Scientist: The target is transcription and mRNA export factor ENY2, with this sequence: MVVEKMSKDLQMRAAINQKLIEMGERERLKELLRAKLTECGWKDELKAHCKDVIREKGLEHVTVEDLVAEITPKGRALVPDSVKKELLQRIRAFLAQHSTL

The starting minibinder is: SLSKKSLEKIVKYIYSQLEFLPNLEFILEFFDVALEMVEEAGDLSEEKKKKLKKRIKKAKKKFKKVVKEVEEEFENYPQ

The predicted pose of the binder on its target:
């Protein structure tokens, strides 16, 4: 049962991803997210945070791995709830229109 | 057909993939910011600046390859 359920979930994900790509919706969603993050200053806020991390640790001592570890959770946290909600709603609407699956 | 619970799992999965891409793009761009910070650092010798820039450039090149591989995986066409 567990193996069968995992296989069906994987099949559904693959089919939906394929549909998103075929219909151009994945690219539209990517562009929407980029535009919304630009509007809210997401990149500038992350940049300021990362500069502060470097200043605190010192240029000679900070590693690239340190910065990647800082950026990943901070970047997620800085996405405004309104942007997340809009993206989720767009994905739901797409699936409702094309959910022959 | 999709149940409401299964649909929400898929929606959130798709969103998580999309959310990941701007982080990767930012990291690539931030390597250039880091290079500027090294160049402008008044407390580093020219030898140390050169060494740090070389490390950052090497890391950027390696990370660029990772980003390319991740983008190819997200664009999984053979499925």
């Amino acid at each position: 049962m567990v193996v069968e359920k995992m296989s069906k979930d994987l099949q559904m994900r693959a089919a939906i991803n394929q549909k998103l790509i075929e219909m151009g919706e994945r690219e539209r969603l990517k562009e929407l997210l980029r535009a919304k993050l630009t509007e809210c200053g997401w990149k500038d806020e992350l940049k300021a945070h990362c500069k502060d991390v470097i200043r605190e640790k010192g240029l000679e001592h900070v590693t690239v791995e340190d910065l990647v570890a800082e950026i990943t959770p901070k970047g997620r946290a800085l996405v405004p709830d309104s942007v997340k909600k809009e993206l989720l709603q767009r994905i739901r609407a797409f699936l409702a229109q094309h959910s022959t699956l | 057909s999709l149940s409401k619970k299964s649909l929400e799992k898929i929606v959130k999965y798709i969103y998580s993939q999309l959310e990941f891409l701007p982080n990767l793009e930012f990291i690539l761009e931030f390597f250039d910011v880091a290079l500027e910070m090294v160049e402008e650092a008044g407390d580093l010798s020219e030898e140390k600046k050169k060494k740090l820039k070389k490390r950052i450039k090497k890391a950027k090149k390696k990370f660029k390859k990772v980003v390319k591989e991740v983008e190819e995986e997200f664009e999984n066409y053979p499925q």

Colleague: Structures and outcomes alike are computed rather than measured, with each effect drawn from a comparison of predicted interfaces.

Scientist: Do the binder replacements L52V and E75K compromise recognition of the target?

Colleague: No, predicted recognition is about the same, so the start remains the working design. The shorter valine keeps contact with target E60 but loses L59. Binder E75 has a salt bridge to target R26 and an unfavorable neighbor in target E27. Lysine gives up both, which may cancel out.

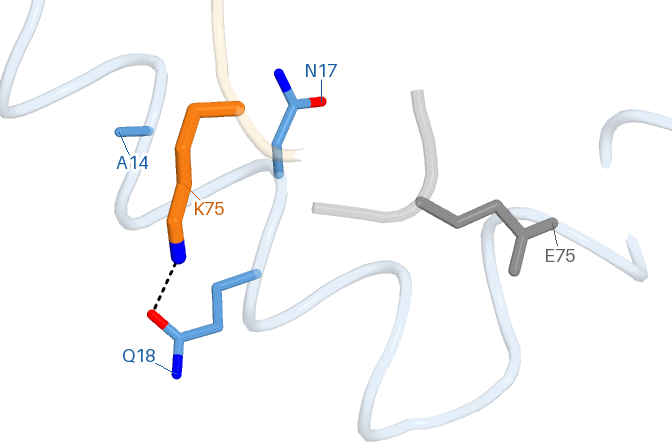
E75K near target A14, N17 and Q18, with the old binder overlaid on the new pose, the old side chain gray, the new one orange and target residues blue. Dashes in these pictures mark polar contacts in a single prediction; the text goes by what most predictions agree on, which may be fewer bonds.

Scientist: Would you expect Q17L with L44K to help the binder engage the target?

Colleague: No, the pair is predicted to hinder engagement greatly and is dropped. Either residue at binder position 17 only grazes target N17, while the loop lysine gains a salt bridge to target E60. Those contacts don't explain the decline, though elsewhere binder F26 loses target I71 and binder F30 loses target K47.

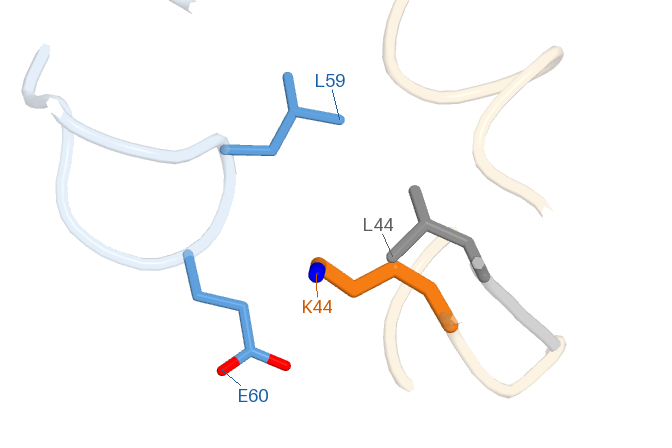
L44K with target L59 and E60.

Scientist: Claim: the E19A, P22M variant binds better than the working design. Agree or disagree?

Colleague: Disagree; it's modelled as about equal and isn't kept. Alanine gives up the glutamate's contact with target R76. Proline lies against target L33, L37 and W42, whereas the flexible methionine meets K30, L33 and R34, perhaps an even trade.

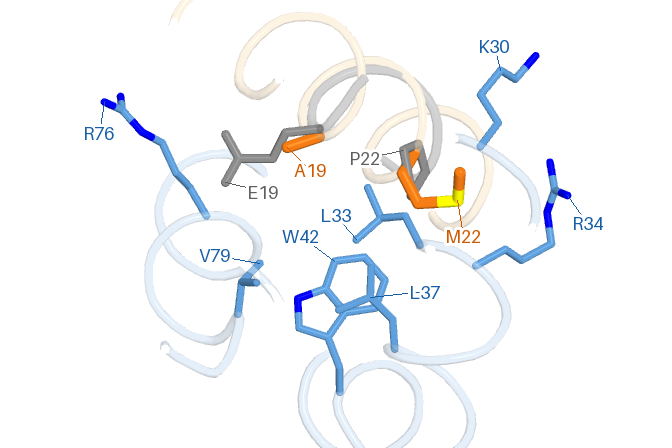
P22M and E19A with target K30, L33, R34, L37, W42 and R76.

Scientist: I'm curious whether S1I with I27L leaves the target bound more firmly.

Colleague: No, far less firmly in the prediction, so both are discarded. Binder position 1 has little contact to lose. Binder I27, in the first helix, rests against target V68 and I71, and leucine keeps only I71. Side-chain branching may matter on this hydrophobic patch, although the trial doesn't separate the replacements.

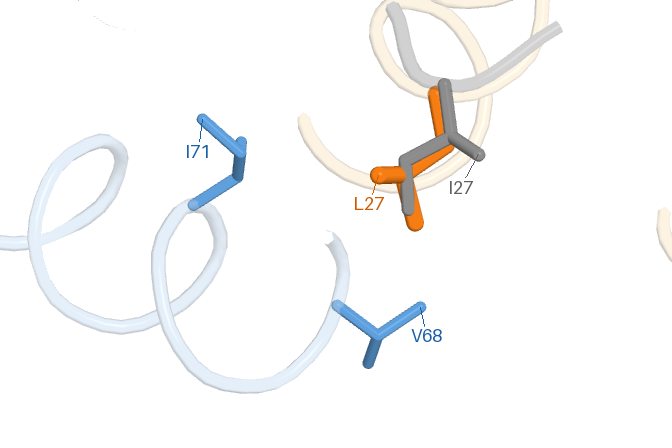
I27L with target V68 and I71.

Scientist: Is it true that the V11F, V33Y variant binds more poorly than the working design?

Colleague: Yes, predicted binding is weaker, and neither stays. Binder V11 fits against target L88, I91 and R92. Phenylalanine reaches K84 and L87 but leaves R92, which also loses its salt bridge to binder E8. Tyrosine at 33 keeps target K47 but loses K51. One or both rings may be too bulky.

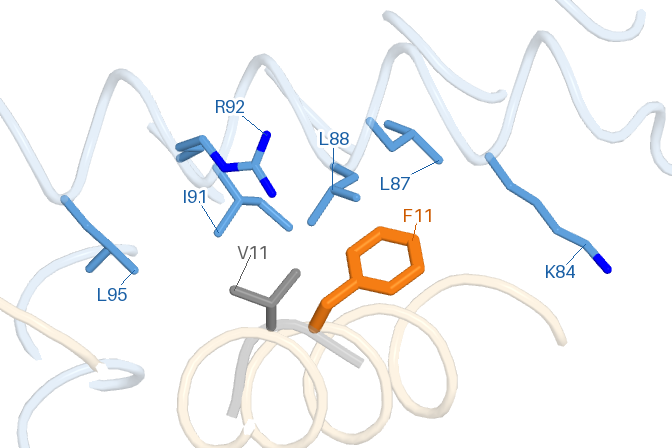
V11F with target K84, L87, L88, I91 and R92.

Scientist: Does F26E with V33E compromise recognition?

Colleague: Yes, severely by the prediction, so the working design stands. Binder F26 nestles among target W42, K43, L46, K47, C50 and I71, of which glutamate retains only K43 and L46. Binder E33 gains a salt bridge to target K47 but loses K51. Matching the target's positive charge probably cannot make up for the lost nonpolar packing.

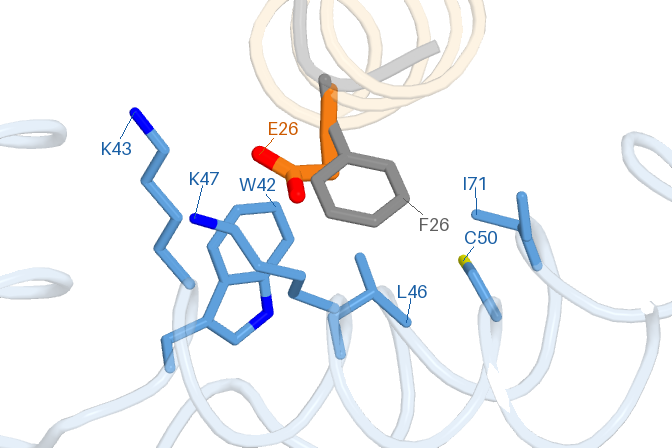
F26E with target W42, K43, L46, K47, C50 and I71.

Scientist: Would you expect E8Y with L21E to help engagement?

Colleague: No, they are expected to hinder it and are set aside. Tyrosine loses the salt bridge from binder E8 to target R92 and finds no steady partner. Glutamate at 21 keeps leucine's contact with target K30 and adds a salt bridge. The lost bridge may be worth more than the new one.

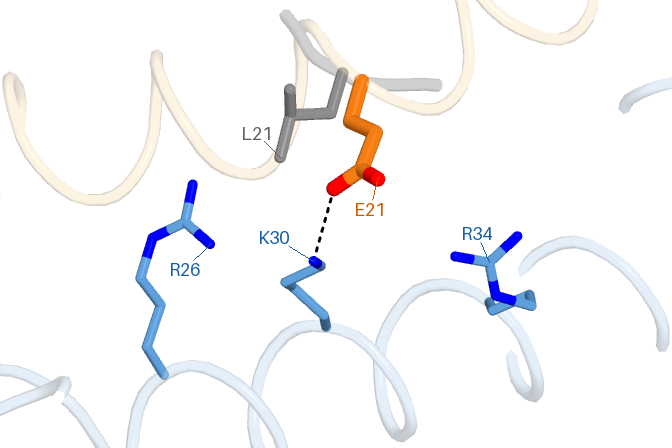
L21E with target R26, K30 and R34.

Scientist: Claim: P22E with E75K makes a better binder. Agree or disagree?

Colleague: Agree, it is predicted to bind better and becomes the working design. Glutamate keeps proline's contacts with target L37 and W42, trading L33 for a salt bridge to R34. Lysine at 75 gives up the bridge to target R26, but lies against target I21, with a backbone hydrogen bond to target N17. An acid plausibly suits the basic rim around position 22, though neither replacement is tested alone.

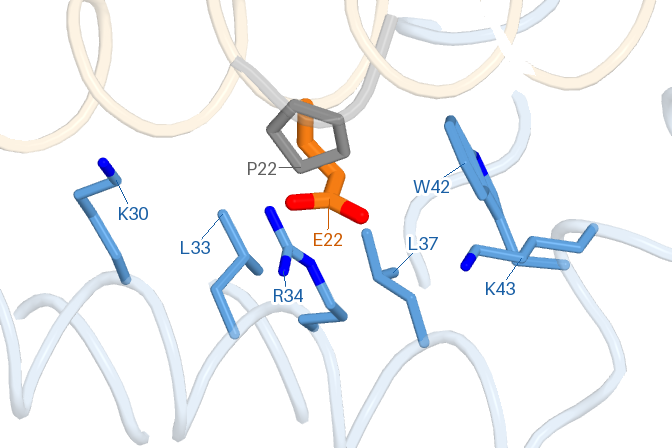
P22E with target K30, L33, R34, L37, W42 and K43.

Scientist: I wonder whether Y13A with Y15F holds the target more firmly than this new working design.

Colleague: No, about as firmly in the model, so neither is adopted. Alanine largely loses the tyrosine's contact with target R13. Phenylalanine at 15 covers target K84, L87 and L88 just as tyrosine does, suggesting that the hydroxyl is dispensable.

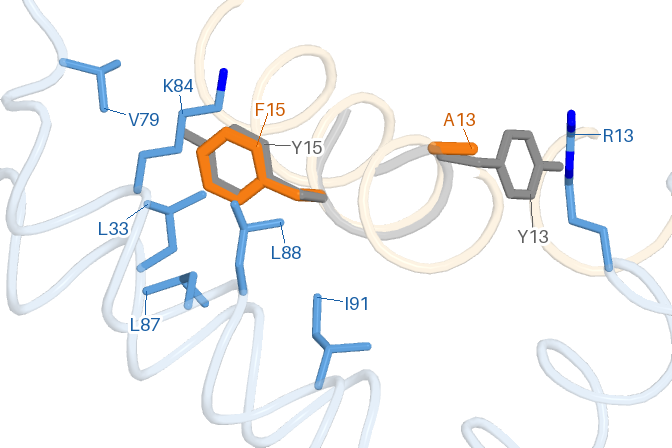
Y15F and Y13A with target R13, K84, L87 and L88.

Scientist: Is it true that E19S with E22P weakens binding?

Colleague: Yes, computed binding is weaker, so both glutamates stay. Serine loses the salt bridge to target R76 and the packing against V79. Proline regains target L33 but cannot pair with R34, and binder E71 also loses its bridge to target K30. Reduced charge pairing is a plausible cause, without singling out either position.

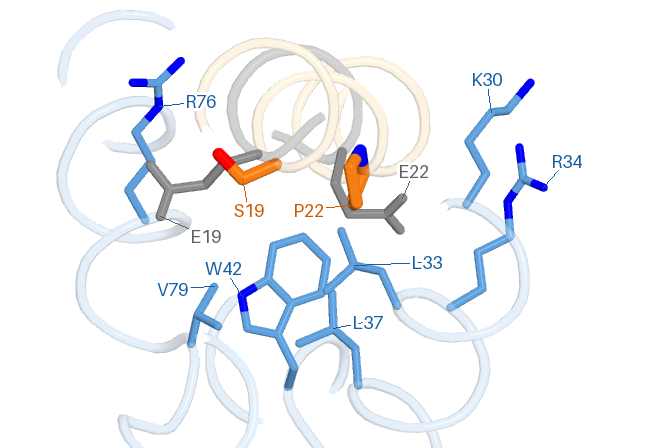
E22P and E19S with target L33, R34, L37, W42, R76 and V79.

Scientist: Do K12V and I14F compromise recognition?

Colleague: No, predicted recognition is essentially unaffected, and the working design is unchanged. Binder position 12 only brushes target L88 either way. At 14, phenylalanine keeps target L20 and exchanges I91 for I16 and N17, so a larger hydrophobic group appears to find room.

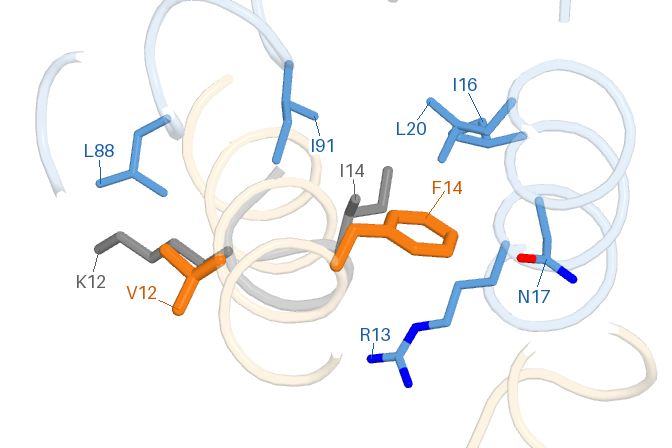
I14F and K12V with target I16, N17, L20, L88 and I91.

Scientist: Would you expect F30Q with E71D to help engagement?

Colleague: Yes, they are predicted to help, and both join the working design. Binder F30 touches target K47, C50, I54 and L67, while glutamine keeps only C50. In the second helix, the shorter aspartate retains the bridge to target K30, adds one to R26 and no longer sits close to the acidic E27. Binder E22 also gains a bridge to target K43, and binder N23 a hydrogen bond to target T72. These polar gains may outweigh the lost packing, but the credit belongs to the pair.

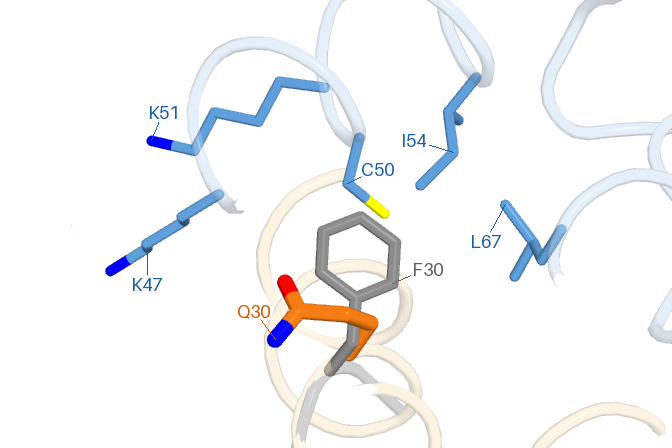
F30Q with target K47, C50, K51, I54 and L67.

Scientist: Claim: E22M with F31L improves on that design. Agree or disagree?

Colleague: Disagree; predicted binding is about equal, and they aren't kept. Methionine loses the bridges to target R34 and K43 but lies along L33, R34 and L37, while binder E25 takes over the pairing with R34, possibly compensating. Leucine at 31 meets target V64 as phenylalanine does.

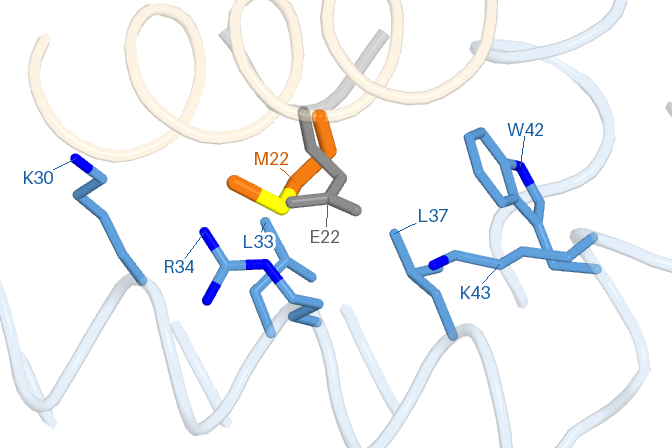
E22M with target L33, R34, L37 and K43.

Scientist: I'm curious whether K48R with P78I gives a firmer hold.

Colleague: No, the modelled hold is about as firm, so nothing carries forward. Arginine preserves lysine's salt bridge to target E60. Binder P78, in the terminal loop, sits against target R13, A14 and N17, whereas isoleucine merely skims A14. That loop's packing seems to contribute little.

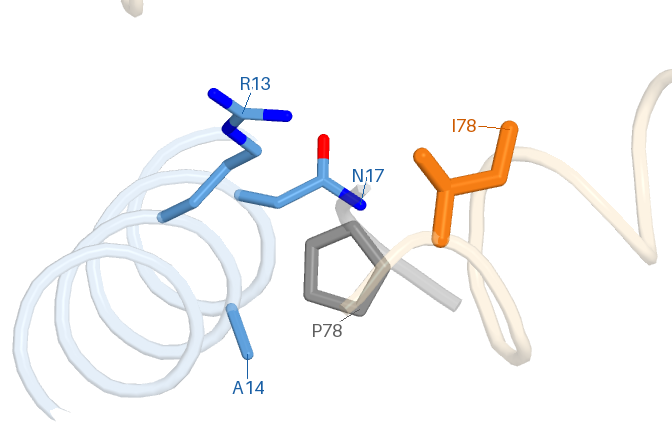
P78I with target R13, A14 and N17.

Scientist: Is it true that P78I combined with L7I binds more poorly?

Colleague: No, predicted binding is comparable, and the working design stays. Both leucine and isoleucine at binder position 7 make only glancing contact with target L95. Isoleucine at 78 again sheds most of proline's contacts without evident cost.

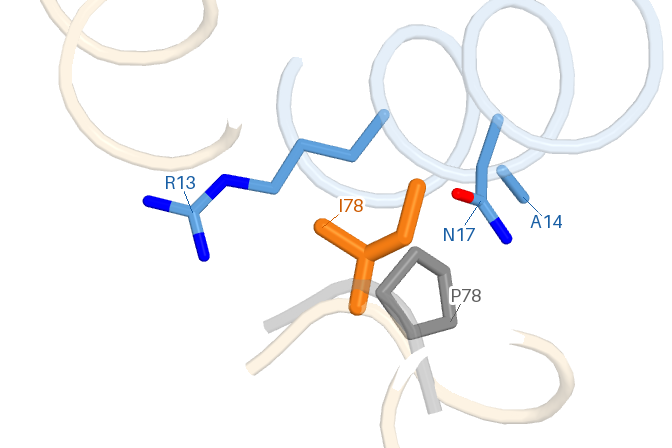
P78I beside target R13, A14 and N17.

Scientist: Does I14Y with F26W compromise recognition?

Colleague: Yes, predicted recognition suffers, and both are rejected. Tyrosine keeps target L20 and hydrogen-bonds to N17, but loses I91. Tryptophan keeps target W42, K43, L46 and K47 but loses I71, and binder E22 and E29 both lose their bridges to K43. The larger ring at 26 may fit poorly, though the hydroxyl at 14 could also contribute.

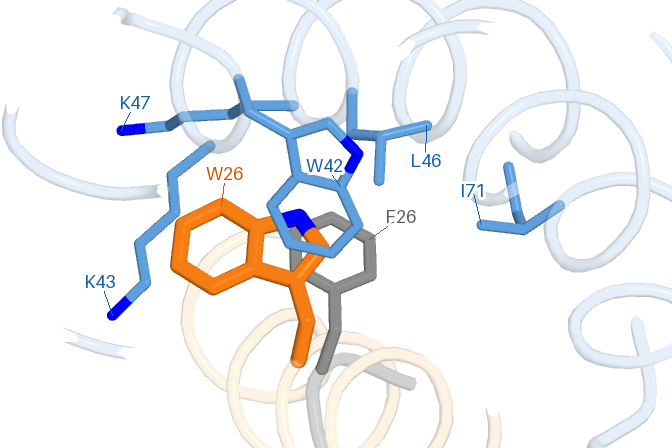
F26W with target W42, K43, L46, K47 and I71.

Scientist: Would you expect N76K with P78I to help engagement?

Colleague: No, modelled engagement seems unaffected, so neither is retained. Binder position 76 has no lasting target contact before or after. Isoleucine at 78 keeps target N17 while letting go of R13 and A14.

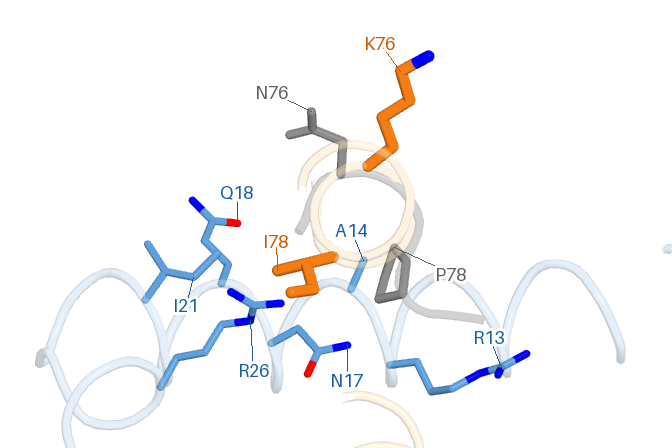
P78I and N76K with target R13, A14, N17, Q18, I21 and R26.

Scientist: Claim: the L44F, K75R variant is the better binder. Agree or disagree?

Colleague: Disagree; it's computed to be about equal and isn't adopted. Phenylalanine settles against target L59, which leucine hardly reaches. Arginine keeps lysine's contacts and adds a bridge to target E27, while remaining near the positive R26. The contacts don't explain why these additions bring no gain.

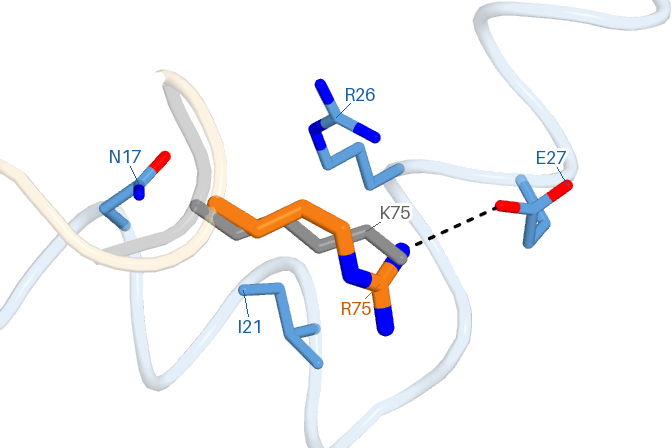
K75R with target N17, I21, R26 and E27.

Scientist: I wonder whether V11I with P78A leaves the target bound more firmly.

Colleague: No, about as firmly by the prediction, so both are left out. Isoleucine keeps target I91 and R92 and swaps L88 for L95, suggesting that a modest enlargement fits. Alanine at 78 retains only target N17 from proline's contacts.

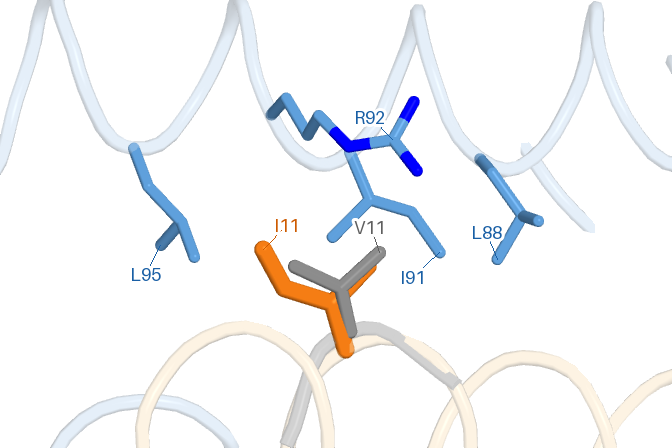
V11I with target L88, I91, R92 and L95.

Scientist: Which design is best overall?

Colleague: The one carrying P22E, F30Q, E71D and E75K. It is predicted to bind far better than the start, with a confidently modelled interface. Its sequence is: SLSKKSLEKIVKYIYSQLEFLENLEFILEQFDVALEMVEEAGDLSEEKKKKLKKRIKKAKKKFKKVVKEVDEEFKNYPQ

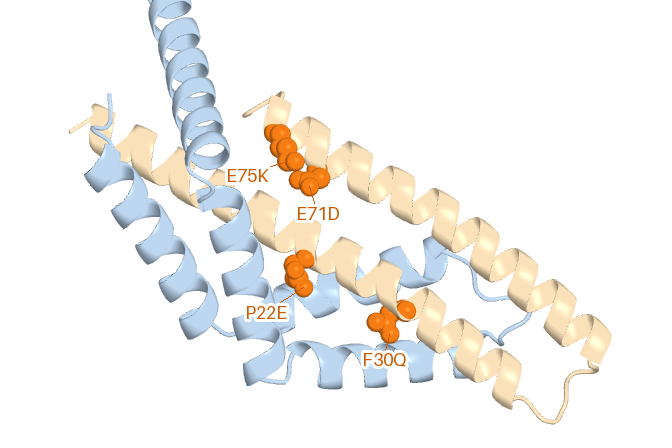
The final complex, with the target pale blue, the binder pale orange and side chains that differ from the start as orange spheres.

Scientist: What does this target want from a binder?

Colleague: The predictions favor a first helix with well-fitted hydrophobic side chains: phenylalanine at 26 among target W42, L46 and I71, isoleucine at 27 against target V68 and I71, and valine or isoleucine at 11 by target I91. A nonpolar residue at binder 14 and an aromatic ring at 15 extend that surface.

Around it, they favor acids facing basic residues: binder E8 by target R92, binder D71 by target R26 and K30, and binder E22 by target R34 and K43, though methionine also serves at 22. Binder Q30 and K75 belong to favored pairs, with their individual contributions unresolved, while positions 13 and 78 appear tolerant.

Because the replacements come in pairs, the cautions are inferences. The predictions argue against charge or extra bulk at binder 26, leucine at 27, large rings at 11 and 33 together, removing the acid at 8, and combining Q17L with L44K or E19S with E22P. An added salt bridge alone is no assurance of better predicted binding.